# Side-chain changes in a minibinder for nickel-responsive regulator 1

The target was nickel-responsive regulator 1.

Target sequence: MPILSFSVPEQMVEAMDEIQKTRGFSGRSELVRASIRLMFEDTKEKNSLKGPKNAILVVTHNEDNEESVTRLKHRFEEIVRTHIHNKITRNNCVELFLLEGDGPRVAAMTEAFQKDDGMKSVKLLTI

Starting minibinder: NNDEEEDEDYKKIIKKLIKRIVELLAMLFGGEPMEVDVEIHGMSPEKLVKILKIIVEVLEEMVAQ

Backbone model:
Amino acid sequence: MPILSFSVPEQMVEAMDEIQKTRGFSGRSELVRASIRLMFEDTKEKNSLKGPKNAILVVTHNEDNEESVTRLKHRFEEIVRTHIHNKITRNNCVELFLLEGDGPRVAAMTEAFQKDDGMKSVKLLTI
Amino acid sequence: NNDEEEDEDYKKIIKKLIKRIVELLAMLFGGEPMEVDVEIHGMSPEKLVKILKIIVEVLEEMVAQ
Repeated sequence: MPILSFSVPEQMVEAMDEIQKTRGFSGRSELVRASIRLMFEDTKEKNSLKGPKNAILVVTHNEDNEESVTRLKHRFEEIVRTHIHNKITRNNCVELFLLEGDGPRVAAMTEAFQKDDGMKSVKLLTI
Repeated sequence: NNDEEEDEDYKKIIKKLIKRIVELLAMLFGGEPMEVDVEIHGMSPEKLVKILKIIVEVLEEMVAQ
């Protein structure tokens, strides 16, 4: 059995401990295994996307993470048709992306935002 | 020109729909819009209006829940 180590932000450690207590995981290893299984299930759903798609990607983040959003948007700019950036009170930003493109490319963009630690929520709505 | 007038009509409709979307997003995530920036690329005004109306409907359903 391999031993792995990672660094995680302090607030993520706090979230792990909260989840571990409230959900009844016996340890961090059990939590990690459950989390990985959920990610595999999510990946299977995204890989079921085929052909040209129109979709709405809604992302929320703290205003300090706008550079990450700009970088990710540019990486996928060929599928972005409309981008609405909304800076709201409480130093929160809401991004709405109207996407038109190949299903796997839409899924890749969604995953790229989901992987970014600076994103508070990421929601993909197919239309 | 009729083409330029028709474009201005679509621009007005699009602006209204985007304003509504911004309001709905603020309702969903709390607060008031402070800064709004909009980019639109590679889509006919007619198609964009149709899609923006769908987005408004989806967001209105989310707010109502």

All structures and outcomes here were computed, and none was tested by experiment.

## 1. Val36→Leu

The change modeled here was Val36→Leu, and it appeared to impair binding. In the parent, the best design so far, Val36 sat on the binder's strand and only grazed the target's His85 and Asn86. The mutant could not be docked reliably. Valine's branched β-carbon suits a strand, so leucine may have supported that conformation less well.

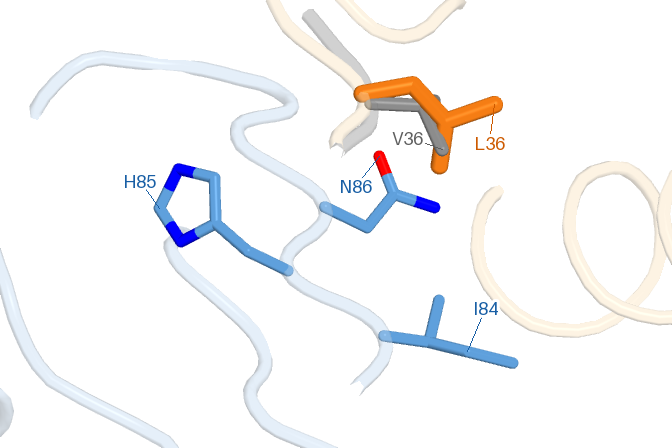
Val36→Leu beside the target's Ile84, His85 and Asn86, with the old side chain gray, the new one orange and target residues blue. Dashes in these pictures mark polar contacts in a single prediction; only those that persist from model to model count as bonds in the text.

## 2. Val22→Arg

Val22→Arg was predicted to be severely detrimental to binding. Val22, in the binder's first helix, had formed a hydrogen bond through its backbone to the target's Asn86. With arginine, no dependable complex emerged. A backbone bond requires a close approach, which probably left little room for a long, charged side chain.

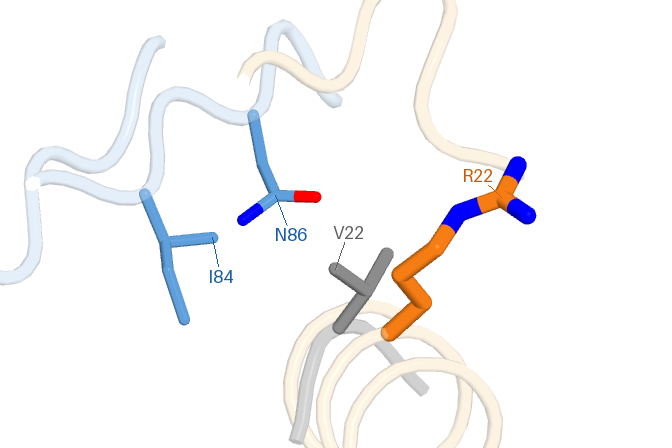
Val22→Arg with the target's Ile84 and Asn86.

## 3. Gly30→Gln

The short version for Gly30→Gln was likely worse binding. This binder loop glycine had brushed the target's Ile88 and Thr89, whereas glutamine made no lasting contact. Nearby, the binder's Phe29 exchanged the target's Val58 for Ile88, and its Met34 gained packing on the target's Lys87. Adding a side chain may have reshaped the loop and shifted its neighbors.

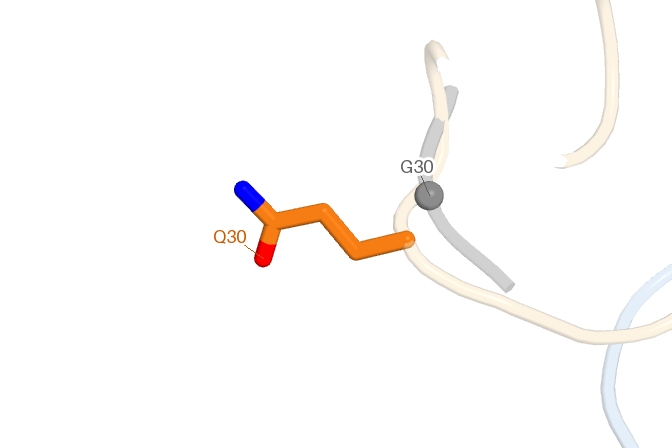
Gly30→Gln, with no target residue near enough to be drawn.

## 4. Glu35→Ile

Glu35→Ile was flagged for a predicted loss of affinity. Glu35, on the binder's strand, had paired backbone to backbone with the target's Lys87 and also rested against that residue. The mutant's placement was uncertain. Isoleucine ordinarily suits strands, so the cost may have come from removing a negative charge beside the lysine.

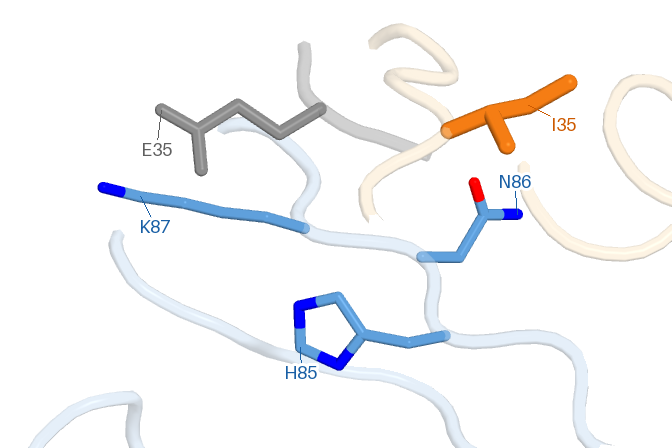
Glu35→Ile, overlaid on the parent's pose, with the target's His85, Asn86 and Lys87.

## 5. Gly30→Trp

When Gly30→Trp was modeled, it appeared to weaken binding. The glycine's faint contact with the target's Ile88 and Thr89 gave way to a complex too uncertain to interpret. As with glutamine, the binder's loop may have needed a backbone shape that glycine adopts more easily than other residues.

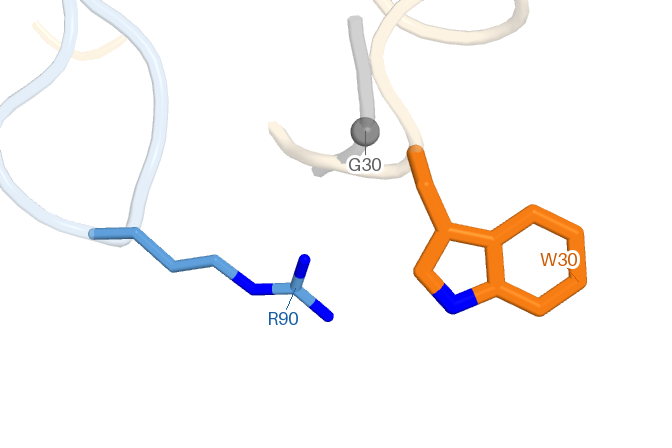
Gly30→Trp, overlaid on the parent's pose, with the target's Arg90.

## 6. Ile40→Thr

Ile40→Thr appeared detrimental to predicted binding. Ile40 lay on the binder's strand, just within reach of the target's Arg81 and Thr82, and the mutant had no well-defined placement. Threonine kept the β-branch but was smaller and more polar, so it may have removed hydrophobic support for the strand.

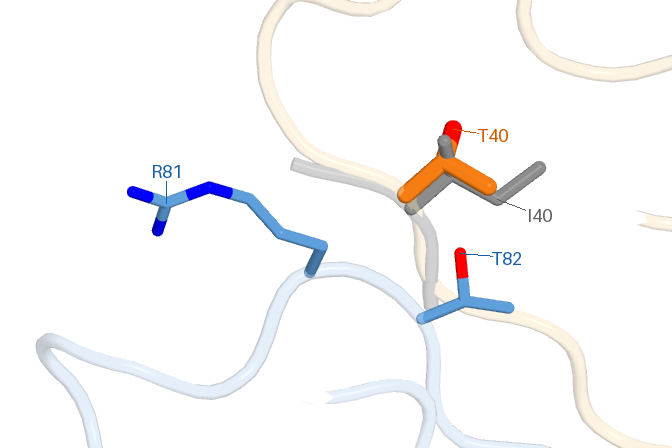
Ile40→Thr with the target's Arg81 and Thr82.

## 7. Met34→Tyr

For Met34→Tyr, the prediction was essentially no change in binding. Methionine, on the binder's strand, had leaned on the target's Ile88 and Thr89, while tyrosine leaned on Lys87 instead. The backbone pairing with Lys87 survived, and the binder's Glu35 gained a salt bridge to that lysine. Gains and losses plausibly balanced, and the parent was retained.

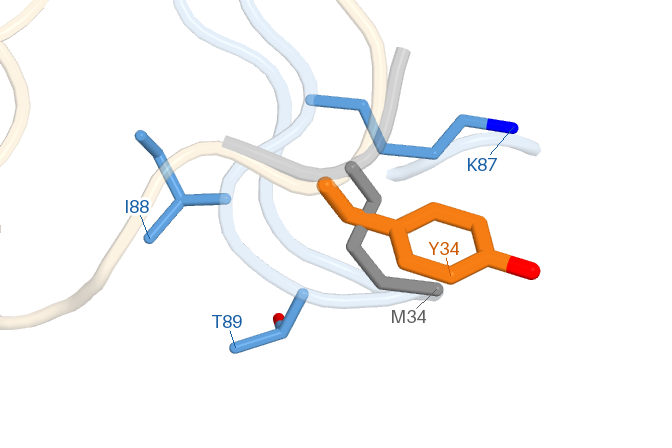
Met34→Tyr with the target's Lys87, Ile88 and Thr89.

## 8. Lys47→Gly

Lys47→Gly drew a flag for lower predicted affinity. Lys47, in the binder's second helix, had formed a salt bridge with the target's Glu100, and glycine made no persistent contact. A new hydrogen bond from the backbone of the binder's Phe29 to the target's Asn92 apparently did not compensate. Besides removing the charge, glycine may have loosened the helix.

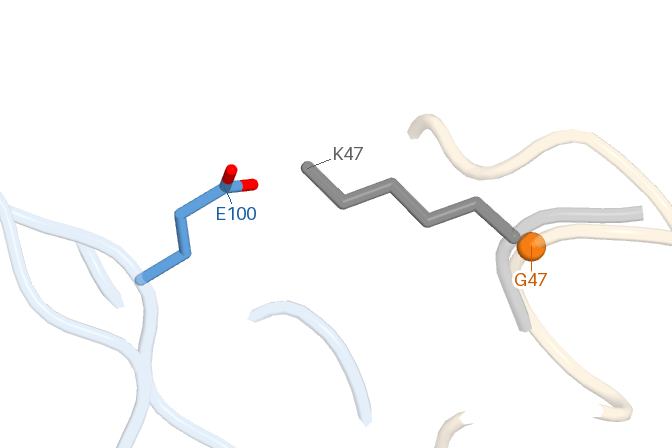
Lys47→Gly with the target's Glu100.

## 9. Gly30→Leu

Modeling of Gly30→Leu pointed to impaired binding. The parent's light touch on the target's Ile88 and Thr89 was replaced by an unreliable docking. Polar, aromatic and aliphatic replacements had now all fared worse, suggesting that the binder's loop depended on glycine's flexibility or small size.

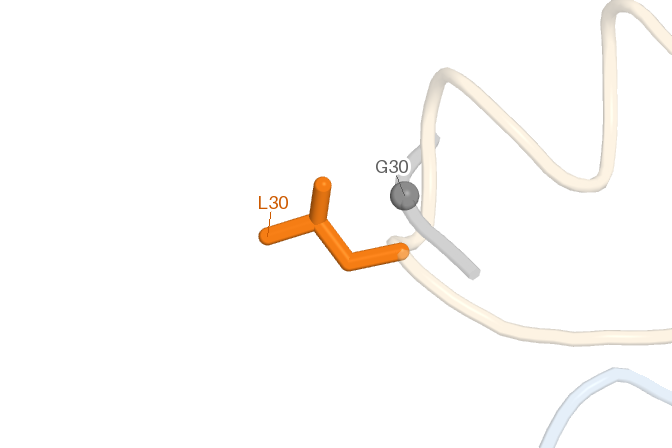
Gly30→Leu, with no target residue close enough to be shown.

## 10. Ala26→Trp

Ala26→Trp appeared highly detrimental to modeled binding. Ala26, in the binder's first helix, had made only marginal contact with the target's Asn86 and Ile88. The mutant yielded no trustworthy complex, perhaps because the indole ring could not fit between the helix and the target. A light contact did not necessarily mean spare room.

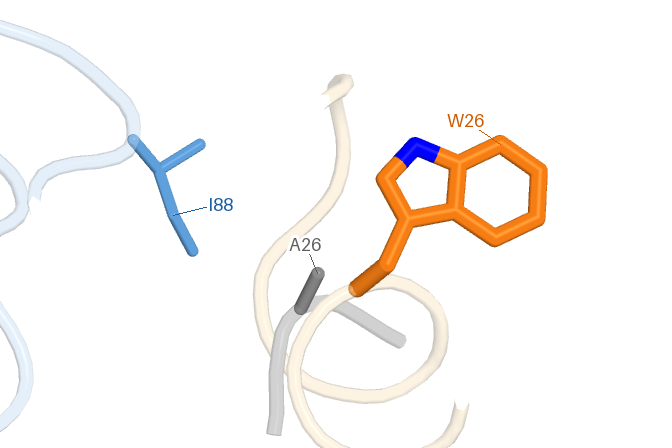
Ala26→Trp with the target's Ile88.

## 11. Glu39→Asp

In brief, Glu39→Asp was expected to bind worse. Both residues, on the binder's strand, formed a salt bridge with the target's Lys73 and paired with the backbone of its His83, so the contacts did not explain the result. Aspartate's shorter reach and poorer strand propensity were possible causes.

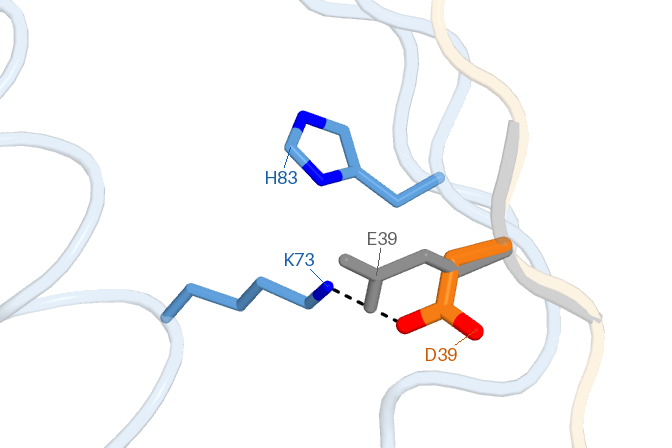
Glu39→Asp with the target's Lys73 and His83.

## 12. Ile51→Met

Ile51→Met was flagged for a large predicted gain in affinity. Ile51, in the binder's second helix, had rested on the target's Leu98. Methionine kept that contact and also reached the target's Asn54, while the binder's Ile55 gained contact with Leu98. The longer, more flexible side chain probably let the helix settle more closely onto the target's sheet. This mutant became the parent.

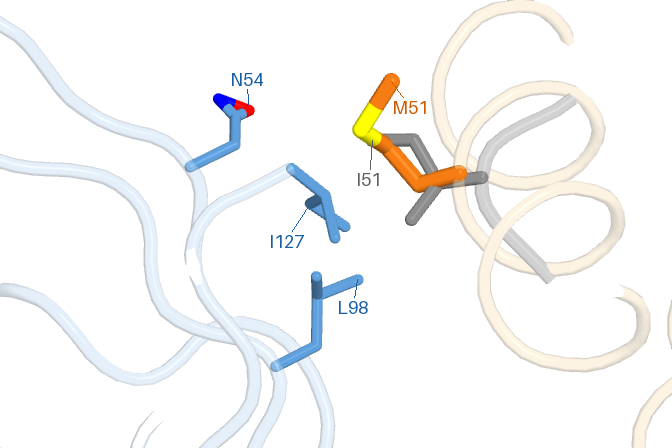
Ile51→Met with the target's Asn54, Leu98 and Ile127.

## 13. Val22→Ala

The next change modeled was Val22→Ala, and it appeared to enhance binding. In the new parent, Val22 only skimmed the target's Ile84 and Asn86, and alanine restored the backbone hydrogen bond to Asn86. The binder's Ala26 also settled against the target's Ile88, and its Glu32 paired with that residue's backbone. Taken with the arginine result, this suggested that a small side chain let the first helix approach more closely. The change was carried forward alongside Met51.

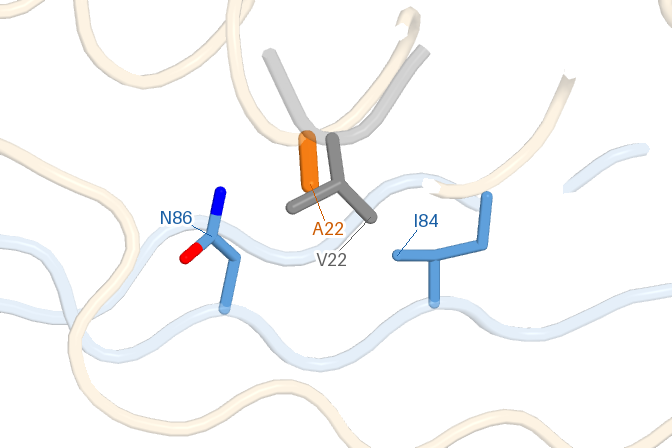
Val22→Ala with the target's Ile84 and Asn86.

## 14. Glu32→Thr

Glu32→Thr appeared inconsequential for predicted binding. This binder loop residue moved its backbone hydrogen bonding from the target's Ile88 to Thr89. Elsewhere, the binder's Met51 gained the target's Ile127, while its Ile18 lost the target's Ile84. Because position 32 engaged through its backbone, the side chain probably mattered little. The parent was kept.

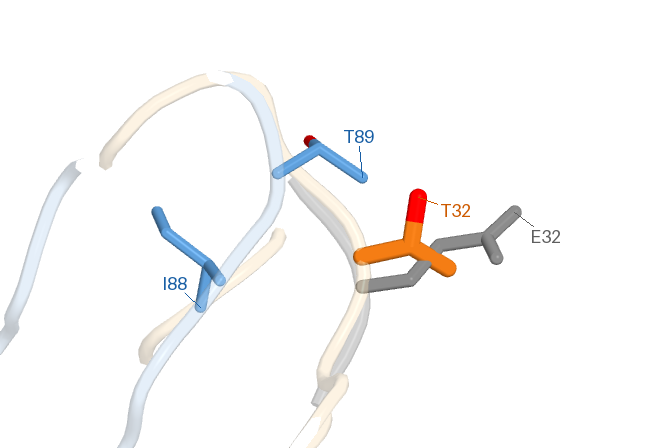
Glu32→Thr with the target's Ile88 and Thr89.

## 15. Phe29→Tyr

The short version for Phe29→Tyr was likely no change in binding. Either ring, in the binder's first helix, covered the target's Val58, Thr60 and Val94. The adjoining loop rearranged: the binder's Gly30 and Glu32 gained backbone hydrogen bonds to the target's Arg90 and Thr89, respectively, while its Ala26 and Glu32 lost Ile88. The hydroxyl seemed tolerated without net benefit, so phenylalanine stayed.

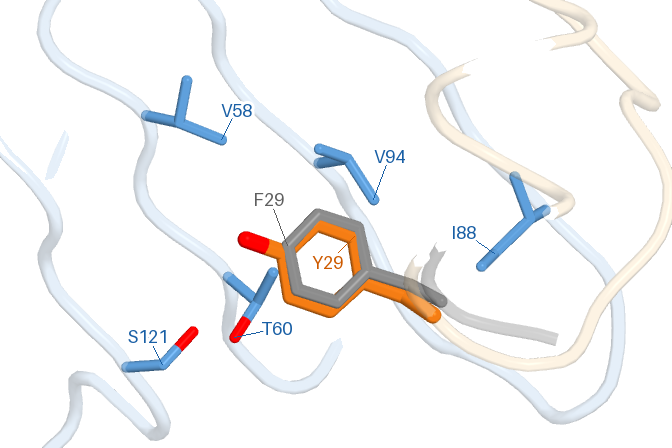
Phe29→Tyr with the target's Val58, Thr60, Ile88, Val94 and Ser121.

## 16. Ile40→Leu

Ile40→Leu was flagged for a large predicted loss of affinity. Isoleucine had again made only glancing contact with the target's Arg81 and Thr82, and the mutant could not be placed with confidence. Leucine kept the hydrophobicity without the β-branch, the reverse of threonine. The binder's strand may have needed both properties here.

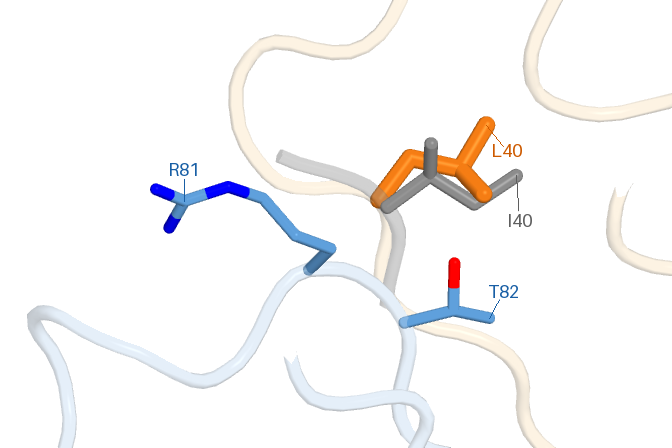
Ile40→Leu with the target's Arg81 and Thr82.

## 17. Val36→Gln

In the model, Val36→Gln appeared to impair binding. Valine had only skirted the target's Ile84, His85 and Asn86, whereas glutamine pressed against Ile84 and hydrogen-bonded to Asn86. However, the binder's Ala22 lost its own bond to Asn86, so the new contacts may have displaced a more useful one. Like leucine, glutamine was larger than valine and lacked its β-branch.

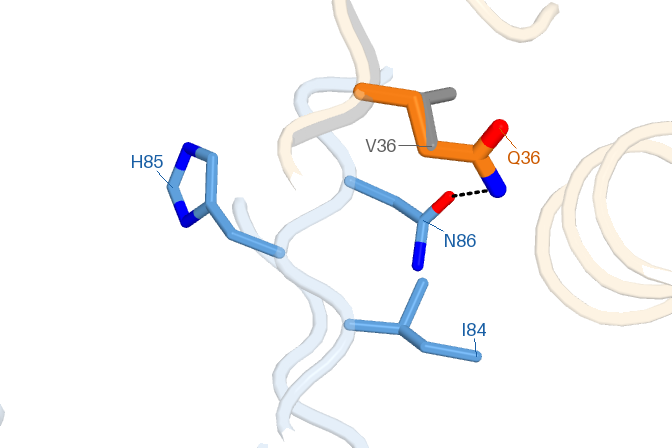
Val36→Gln with the target's Ile84, His85 and Asn86.

## 18. Leu48→Lys

Leu48→Lys was predicted to be strongly detrimental to binding. Leu48, in the binder's second helix, had lightly touched the target's Thr82 and Leu98, and lysine held no stable contact. Farther away, the binder's Ile18 lost the target's Ile84, its Glu32 lost the backbone bond to Ile88, and its Met34 stopped packing on Ile88. Such scattered losses suggested that a charge in a hydrophobic position had disturbed the binder's overall fit.

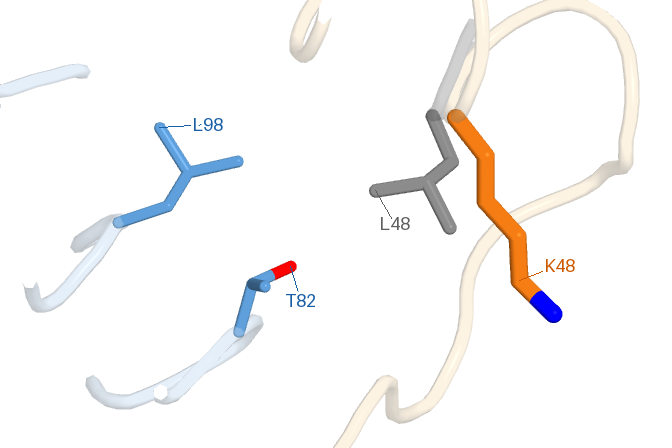
Leu48→Lys with the target's Thr82 and Leu98.

## 19. Glu32→Arg

For Glu32→Arg, the short version was likely unchanged binding. As with threonine, the binder's loop shifted its backbone hydrogen bonding from the target's Ile88 to Thr89, and the binder's Met51 reached the target's Ile127. Even charge reversal was tolerated, consistent with a position that worked through its backbone. The change was not kept.

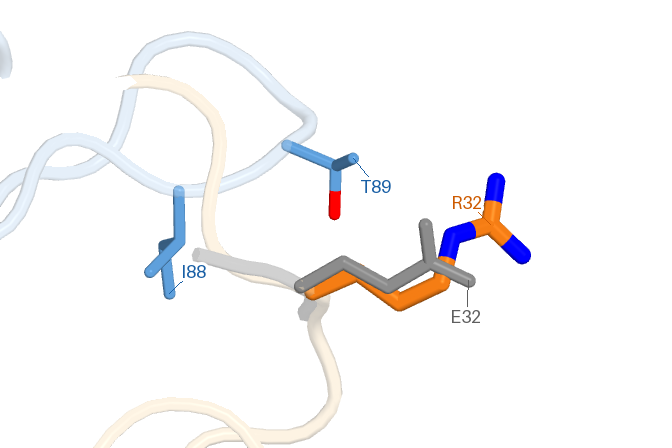
Glu32→Arg with the target's Ile88 and Thr89.

## What the predictions favored

The best design carried Val22→Ala/Ile51→Met. It was predicted to bind far better than the starting minibinder, and its interface was modeled with confidence.

Final sequence: NNDEEEDEDYKKIIKKLIKRIAELLAMLFGGEPMEVDVEIHGMSPEKLVKMLKIIVEVLEEMVAQ

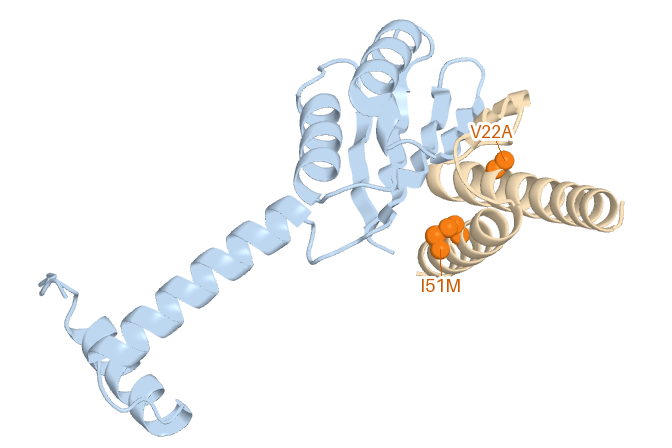
The whole final complex, with the target pale blue, the binder pale orange and the side chains that differ from the start as orange spheres.

The predictions favored a binder strand paired with the target's backbone at Arg81, His83, His85 and Lys87. Along that strand, they preferred β-branched hydrophobic residues at binder positions 36 and 40, and glutamate at 35 and 39, beside the target's Lys87 and Lys73. Position 34 accepted methionine or tyrosine.

The helices supplied most of the hydrophobic packing. In the first, the binder's Ile18 and Ile21 met the target's Ile84, Leu25 met Val94 and Leu96, and an aromatic ring at 29 covered Val58, Thr60 and Val94. Alanine was favored at binder positions 22 and 26, close to the target's Asn86 and Ile88. In the second helix, the predictions favored methionine at 51 against the target's Asn54 and Leu98, leucine at 48, and lysine at 47 opposite the target's Glu100. The binder's Ile54 and Ile55 extended this surface to the target's Ile127, Ile56 and Leu96.

The changes to avoid, by these predictions, were bulk at binder positions 22 and 26, replacement of Gly30, a positive charge at 48, and removal or shortening of the charged side chains at 35, 39 and 47. Position 32 was permissive, but several residues that hardly contacted the target proved among the most sensitive to change.